Fitting a nanobody to a bacterial branched-chain amino acid aminotransferase

This site asks a binder to handle grease and charge side by side. A helix carrying a glutamate and polar glutamines lies near a strand with two isoleucines and a loop with a phenylalanine. Covering the hydrophobic groups is generally favorable, but a carboxylate that loses its water needs hydrogen bonds in return.

The target is a bacterial branched-chain amino acid aminotransferase: MLEAKDRGADNGIFIDQRGMVAESSNMNVAFVTKGRVFRHPPFDAILTGITIQRVLQFAERLVQQGELKEIRIADIPVTEGRQAAEMMLIGSSIKVAPVVQWDGQPIGDGKPGPITKKLLEMWNEDTRSATDQLVAVPYPD

The starting nanobody is: QVQLQESGGGLVQPGGSLRLSCAASGTSFLPYYMGWYRQAPGKERELVASILKLGSATYAESVEGRFTISRDNVKNTLYLQMNSLKPEDTAMYYCRDLISTSWGQGTQVTVSS

Co-folded model of the target and the binder:
């Protein structure tokens, strides 16, 4: 269980001068609204994380399946983030990690949310499948 | 690596429509996350619309409801359908791969009576 910070540059959540959620250079932050909208802040000129790229692909599949209503990559006011149903951090070492508190206040019901769990499951299945395909050799007959 | 070429700009009257195209070459697939930016004289480039591989799109508030971004992943082409054009839509429009730093050369859209 991760607790997010909304100040400083210590790999926590940055809030910019306009009151919008920003992301650190080490991790991406994302939310799922109570209306099942996957939210991510705008990407700066540098969008480089392999993990966030793959997670966006998974989230897009969840839209196609009806589990998410849509994906919106745009400014997120802090108030919208604090009122989200789910919050997560995404990065190469943590993969997809739920955030259940922000400054001591629960996000949603204070538990890892279903979309966050599904995205991590999809990540884990994708990683295992890629490894398995390196050794896809049929046994001799 | 990826090379982007915009087309479809021009002069149009207020209320008119234009369809911009962006052809990608030097790649087998259109990049996963693509967008259209615009830059009016004396202003910074701004994101107008973006689209993910399966069609999930986000729009700037100023164009939502009037512009439609789309992509053809077989032809490796990104589109921007611009309807109900206004003078404030006058700008150079750029196609961009939002995963890398690749930009197109731009295509001019001018909306004037």
């Amino acid at each position: 269980m991760l607790e997010a910070k909304d100040r400083g540059a210590d790999n926590g959540i940055f809030i910019d001068q306009r009151g919008m959620v920003a992301e650190s250079s080490n991790m991406n932050v994302a939310f799922v609204t109570k209306g099942r909208v996957f939210r991510h802040p705008p990407f700066d000129a540098i969008l480089t994380g392999i993990t966030i790229q793959r997670v966006l692909q998974f989230a897009e599949r969840l839209v196609q399946q009806g589990e998410l209503k849509e994906i919106r990559i745009a400014d997120i006011p802090v108030t919208e983030g604090r009122q989200a149903a789910e919050m997560m951090l995404i990065g190469s070492s943590i993969k997809v990690a739920p955030v259940v508190q922000w400054d001591g206040q629960p996000i949603g019901d204070g538990k890892p949310g279903p979309i966050t769990k599904k995205l991590l499951e999809m990540w884990n299945e994708d990683t295992r499948s890629a490894t398995d395909q390196l050794v896809a050799v049929p046994y001799p007959d | 690596q990826v090379q982007l070429q915009e087309s479809g700009g021009g002069l149009v009257q207020p209320g008119g429509s234009l369809r911009l195209s962006c052809a990608a070459s030097g790649t087998s697939f259109l990049p996963y996350y693509m967008g259209w930016y615009r830059q009016a004289p004396g202003k910074e480039r701004e994101l107008v619309a973006s689209i993910l591989k399966l069609g999930s799109a986000t729009y700037a508030e100023s164009v939502e409801g009037r512009f439609t971004i789309s992509r053809d992943n077989v032809k490796n082409t990104l589109y921007l359908q611009m309807n109900s054009l206004k003078p404030e839509d006058t700008a150079m429009y750029y196609c961009r791969d939002l995963i890398s730093t690749s930009w197109g050369q731009g295509t001019q859209v001018t909306v004037s009576s």

All structures and effects here come from computational prediction, and none has been confirmed by experiment. Numbering runs sequentially along each chain, with no antibody scheme. Substitutions are always in the binder, and each variant is built on the running best, initially the starting design.

1. Versus the running best, the L52V+T58R variant is probably a far weaker binder. In the starting design, CDR2 residue L52 rests against target E60 and I71, while T58 hydrogen-bonds to the backbone of target I73. Valine shortens the hydrophobic reach and arginine adds bulk and charge near target R72. Either could be harmful, and the variant has no reliable pose to inspect.

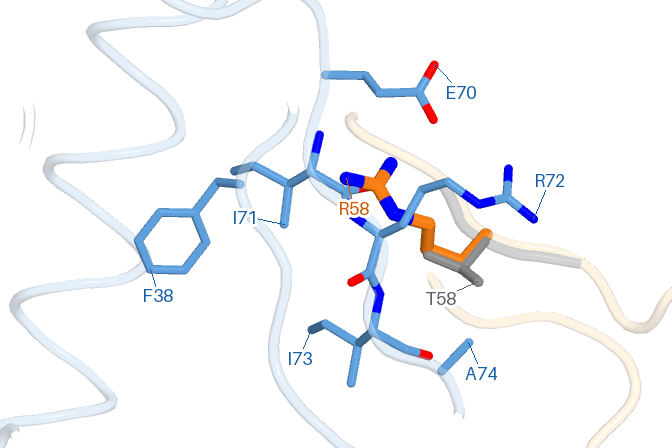
T58R, overlaid on the earlier pose near target I71, R72 and I73, with the old side chain gray, the new one orange and target residues blue. Here and below, any dashes link polar atoms that lie close in one sampled model; some don't hold up in repeat predictions, and the text doesn't count them.

2. If the binder takes on I99V, its engagement with the target will likely be preserved. I99, in CDR3, lies against target L47 and Q53, whereas the shorter valine only grazes them and I46. The isoleucine's extra carbon apparently contributes little, and the running best is unchanged.

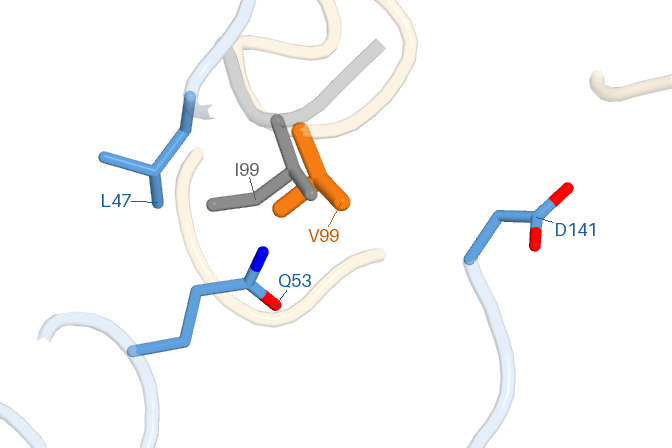
I99V beside target L47 and Q53.

3. The L54S+I99V change is predicted to decrease affinity sharply. Binder L54 normally covers target E60 with its side chain and hydrogen-bonds to it through its backbone. The variant cannot be placed with confidence. Since I99V alone is tolerated, L54S is the likely cause, perhaps because serine offers too little nonpolar cover.

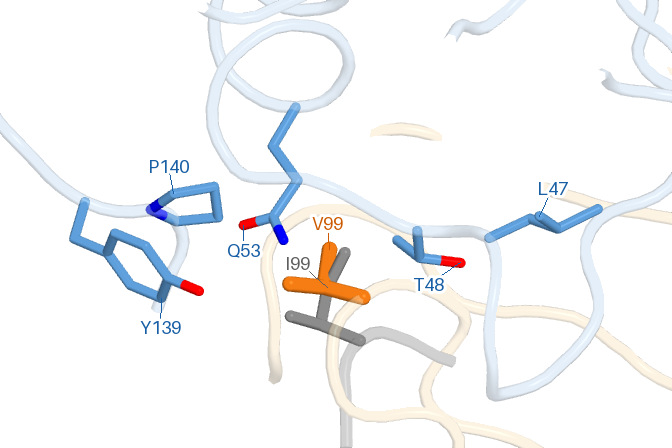
I99V in the double variant, near target L47, T48 and Q53.

4. According to the structural model, S56G greatly decreases binding. Binder S56 hydrogen-bonds to target E60 through both backbone and hydroxyl, and also sits against I71. Glycine removes the hydroxyl and makes the loop more flexible, which may explain why no convincing complex emerges.

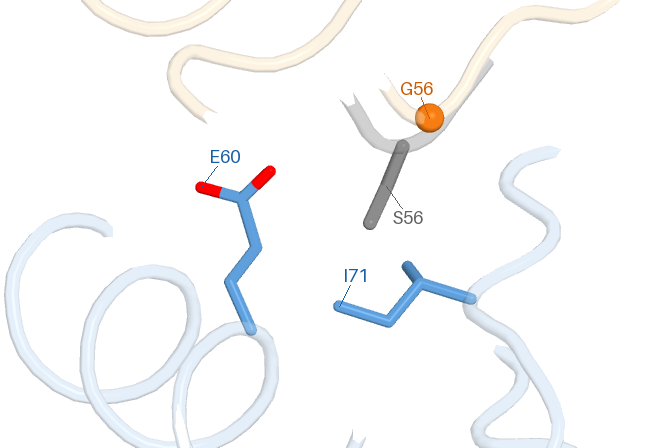
S56G beside target E60 and I71.

5. With T101N, predicted binding is essentially unaffected. This CDR3 threonine just brushes target A45. Asparagine settles against target I46, and binder T58 gains contact with target R72, but binder I99 loses Q53. These shifts seem to balance, and the substitution is not kept.

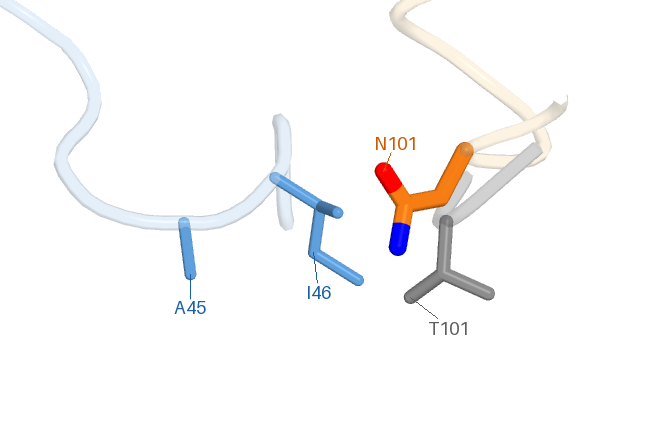
T101N near target A45 and I46.

6. Y33V+S56Y likely makes the binder much looser than the running best. Y33, in CDR1, ordinarily covers target F43, L47 and I73, a span that valine would struggle to match. Meanwhile, a large ring replaces the serine that bonds to target E60. No dependable pose results, and the two effects cannot be separated.

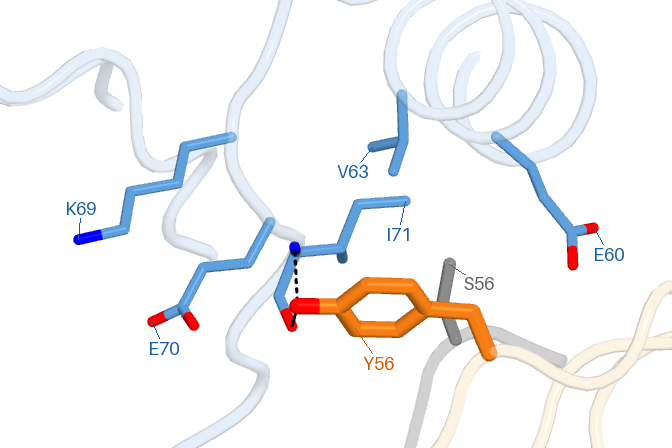
S56Y near target E60, V63 and I71.

7. Against the running best, the S56R+T58I variant is probably a much weaker binder, and its position on the target is uncertain. Both substitutions remove a small hydroxyl side chain from CDR2, one facing target E60 and the other the I73 backbone. Lost hydrogen bonds and crowding are both plausible causes.

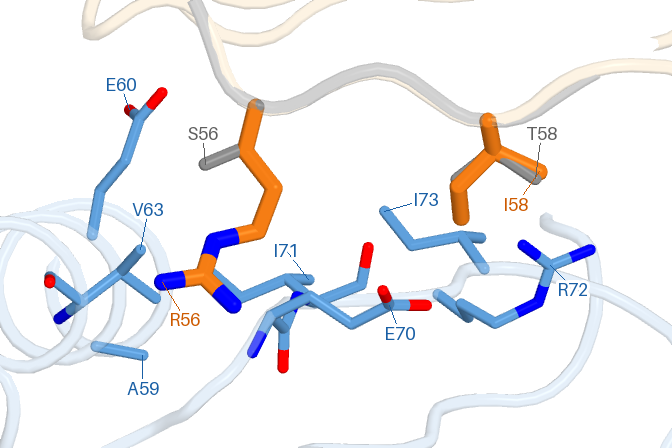
S56R+T58I, overlaid on the earlier pose near target E60, I71, R72 and I73.

8. If the binder takes on G55L, its engagement will likely be severely impaired. G55 belongs to the stretch of binder backbone, from K53 to S56, that hydrogen-bonds to target E60. Glycine can adopt backbone angles that strain other residues, so leucine may distort this turn. The model finds no trustworthy placement.

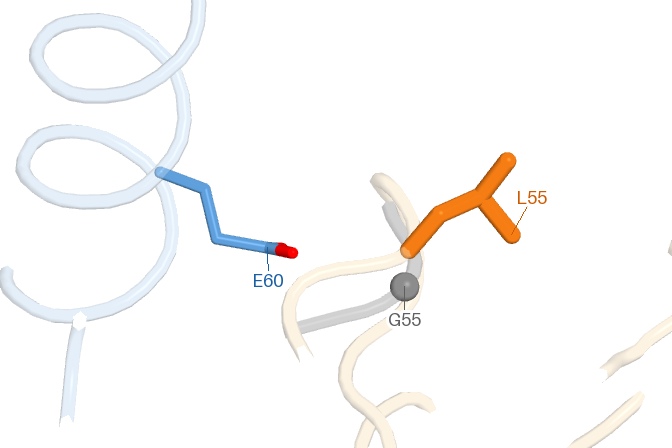
G55L beside target E60.

9. The L98Y change is expected to leave affinity about where it is. CDR3 residue L98 makes only glancing contact with target L47. Tyrosine reaches target F43, and binder T58 moves against target I73. The contacts do not explain why this brings no gain, and leucine stays.

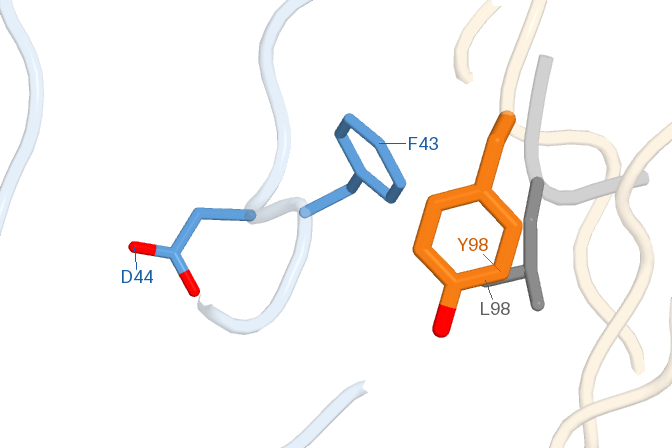
L98Y near target F43 and D44.

10. In the model, L54R+A57Y decreases binding drastically, leaving no credible pose. Arginine replaces the leucine covering target E60 and puts a positive charge near target R61. Tyrosine replaces an alanine that scarcely reaches target I71. Losing the leucine fits the result with L54S, but the added ring could also be responsible.

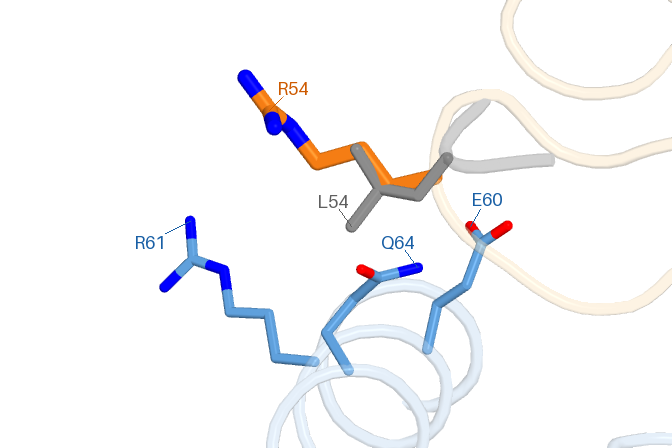
L54R, overlaid on the earlier pose near target E60, R61 and Q64.

11. With L52I+T58P, predicted binding suffers badly, and the complex becomes uncertain. Isoleucine branches closer to the backbone than leucine, which could spoil the fit against target E60 and I71. Proline has neither a hydroxyl nor a backbone NH to offer target I73. Neither substitution can be singled out.

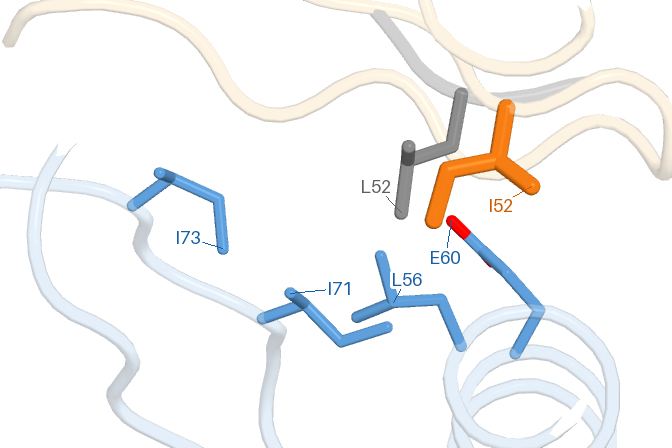
L52I among target L56, E60, I71 and I73.

12. S56R alone likely makes the binder far looser. Arginine looks like a natural partner for target E60, yet it yields no reliable pose, and it could by itself account for variant 7. Together with S56G, this suggests that the position needs a short hydrogen-bond donor more than an opposite charge.

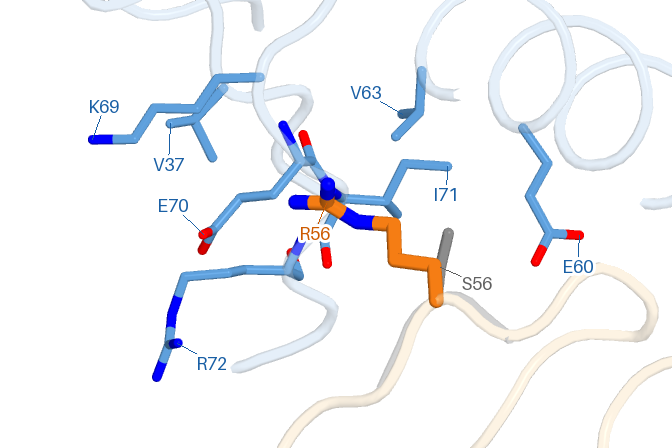
S56R, overlaid on the earlier pose near target E60, V63 and I71.

13. Versus the running best, the Y32L+T58S variant is probably the stronger binder. Y32, in CDR1, lies on target L56 and Q57 and hydrogen-bonds to their backbone and to E60. Leucine gives up those bonds but extends the packing to Q53. S58 loses the bond to target I73 and only skims I71. Elsewhere, binder L54 gains target R61 and binder I99 gains F43, while binder S56 leaves I71 and binder E64 loses its salt bridge to R72. Better packing may outweigh the lost polar contacts, though neither substitution can take sole credit. Both carry forward.

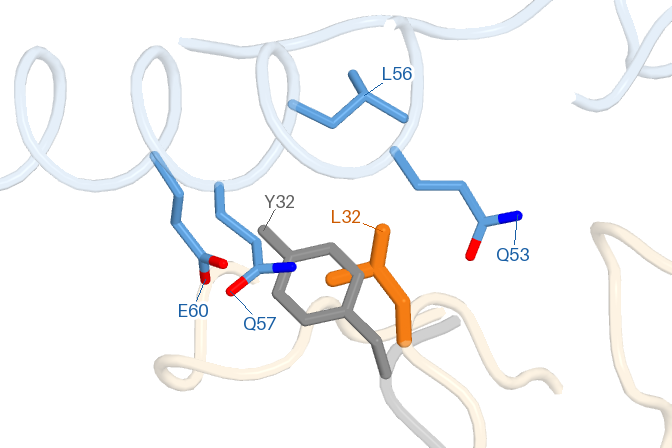
Y32L beside target Q53, L56, Q57 and E60.

14. If the binder takes on Y33L, its engagement will likely be enhanced. Leucine covers target F43 and I73, as tyrosine does in the running best, but the pose shifts. Binder L52 now meets target L56, S56 regains target I71, and S58 meets target R72. Binder L54 lets go of target R61 and Q64, and binder I99 of F43. A smaller hydrophobe may let CDR2 settle more closely against the strand. This becomes the running best.

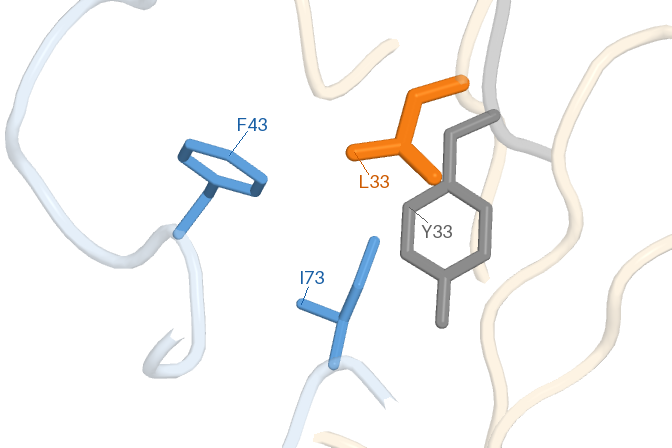
Y33L beside target F43 and I73.

15. The L32Y+I99L change is predicted to increase affinity. Binder L32 lies against target Q53 and Q57, while the restored tyrosine covers Q57 and E60 and hydrogen-bonds to the latter. Where I99 rests only on target Q53, leucine also reaches F43 and T48 and makes a backbone hydrogen bond to T48. Binder L47, L54 and L98 gain target P42, Q64 and F43, respectively. In exchange, binder L52 loses target L56, K53 its bond to E60, and S56 its contact with I71. The gain may come from either substitution or both, and the pair carries forward.

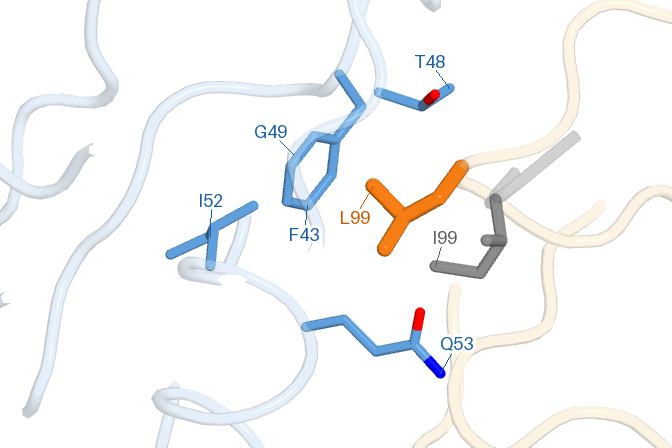
I99L among target F43, T48, I52 and Q53.

16. According to the structural model, G55Y+Y59F greatly decreases binding. Binder Y55 keeps the backbone bond to target E60, and F59 grazes target A74 just as tyrosine does. Binder Y32 stops lying against E60, but that hardly explains so large a drop. Given G55L, strain from replacing the glycine is a reasonable suspicion.

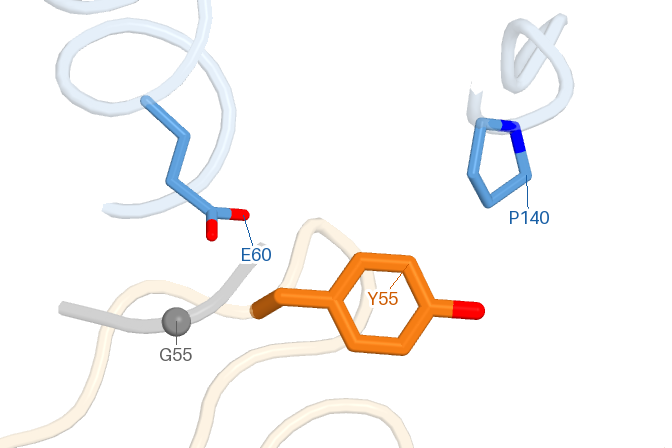
G55Y near target E60 and P140.

17. With A57T, predicted binding is effectively unaffected. Alanine and threonine both come only marginally into contact with target I71, so the added hydroxyl and methyl seem to have little to act on. The running best stands.

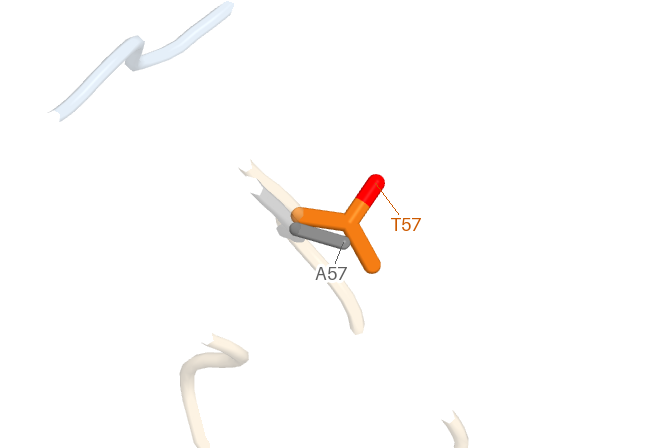
A57T, with no target residue close enough to be drawn.

The best design overall is variant 15, which has a confidently modelled interface and is predicted to bind far better than the start. With Y32 restored, its net substitutions are Y33L+T58S+I99L.

Its sequence is: QVQLQESGGGLVQPGGSLRLSCAASGTSFLPYLMGWYRQAPGKERELVASILKLGSASYAESVEGRFTISRDNVKNTLYLQMNSLKPEDTAMYYCRDLLSTSWGQGTQVTVSS

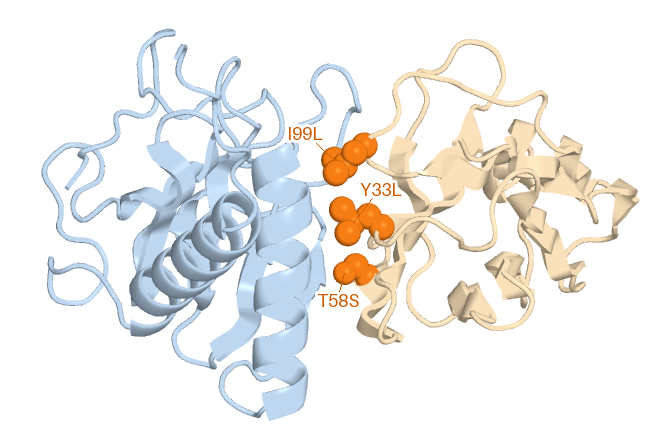
The final complex, with the target pale blue, the binder pale orange and side chains that differ from the start as orange spheres.

The predictions favor a binder organized around target E60. The backbone of binder L54, G55 and S56 hydrogen-bonds to it, helped by the hydroxyls of S56 and Y32, while L52 and L54 provide nonpolar cover. Glycine at 55 and serine at 56 have the most direct support, though leucine at 32 also appears in an improved variant. At binder position 58, the favored design has a small serine that lies against target R72 and I73 and bonds to the I73 backbone.

Around target F43, the predictions favor leucines: binder L33, L98 and L99 all pack there, with L99 also reaching T48 and Q53. The framework helps, as binder Y37 bonds to the target F43 backbone and binder L47 rests on P42. Positions 57 and 101 tolerate the modest polar substitutions tried, without benefit. The changes to avoid, in these models, are bulk at 55 or 56, loss of the serine hydroxyl at 56, and arginine at 56 as a partner for E60. Replacing L52 or L54, or putting arginine, isoleucine or proline at 58, also looks risky, although that evidence comes only from paired substitutions.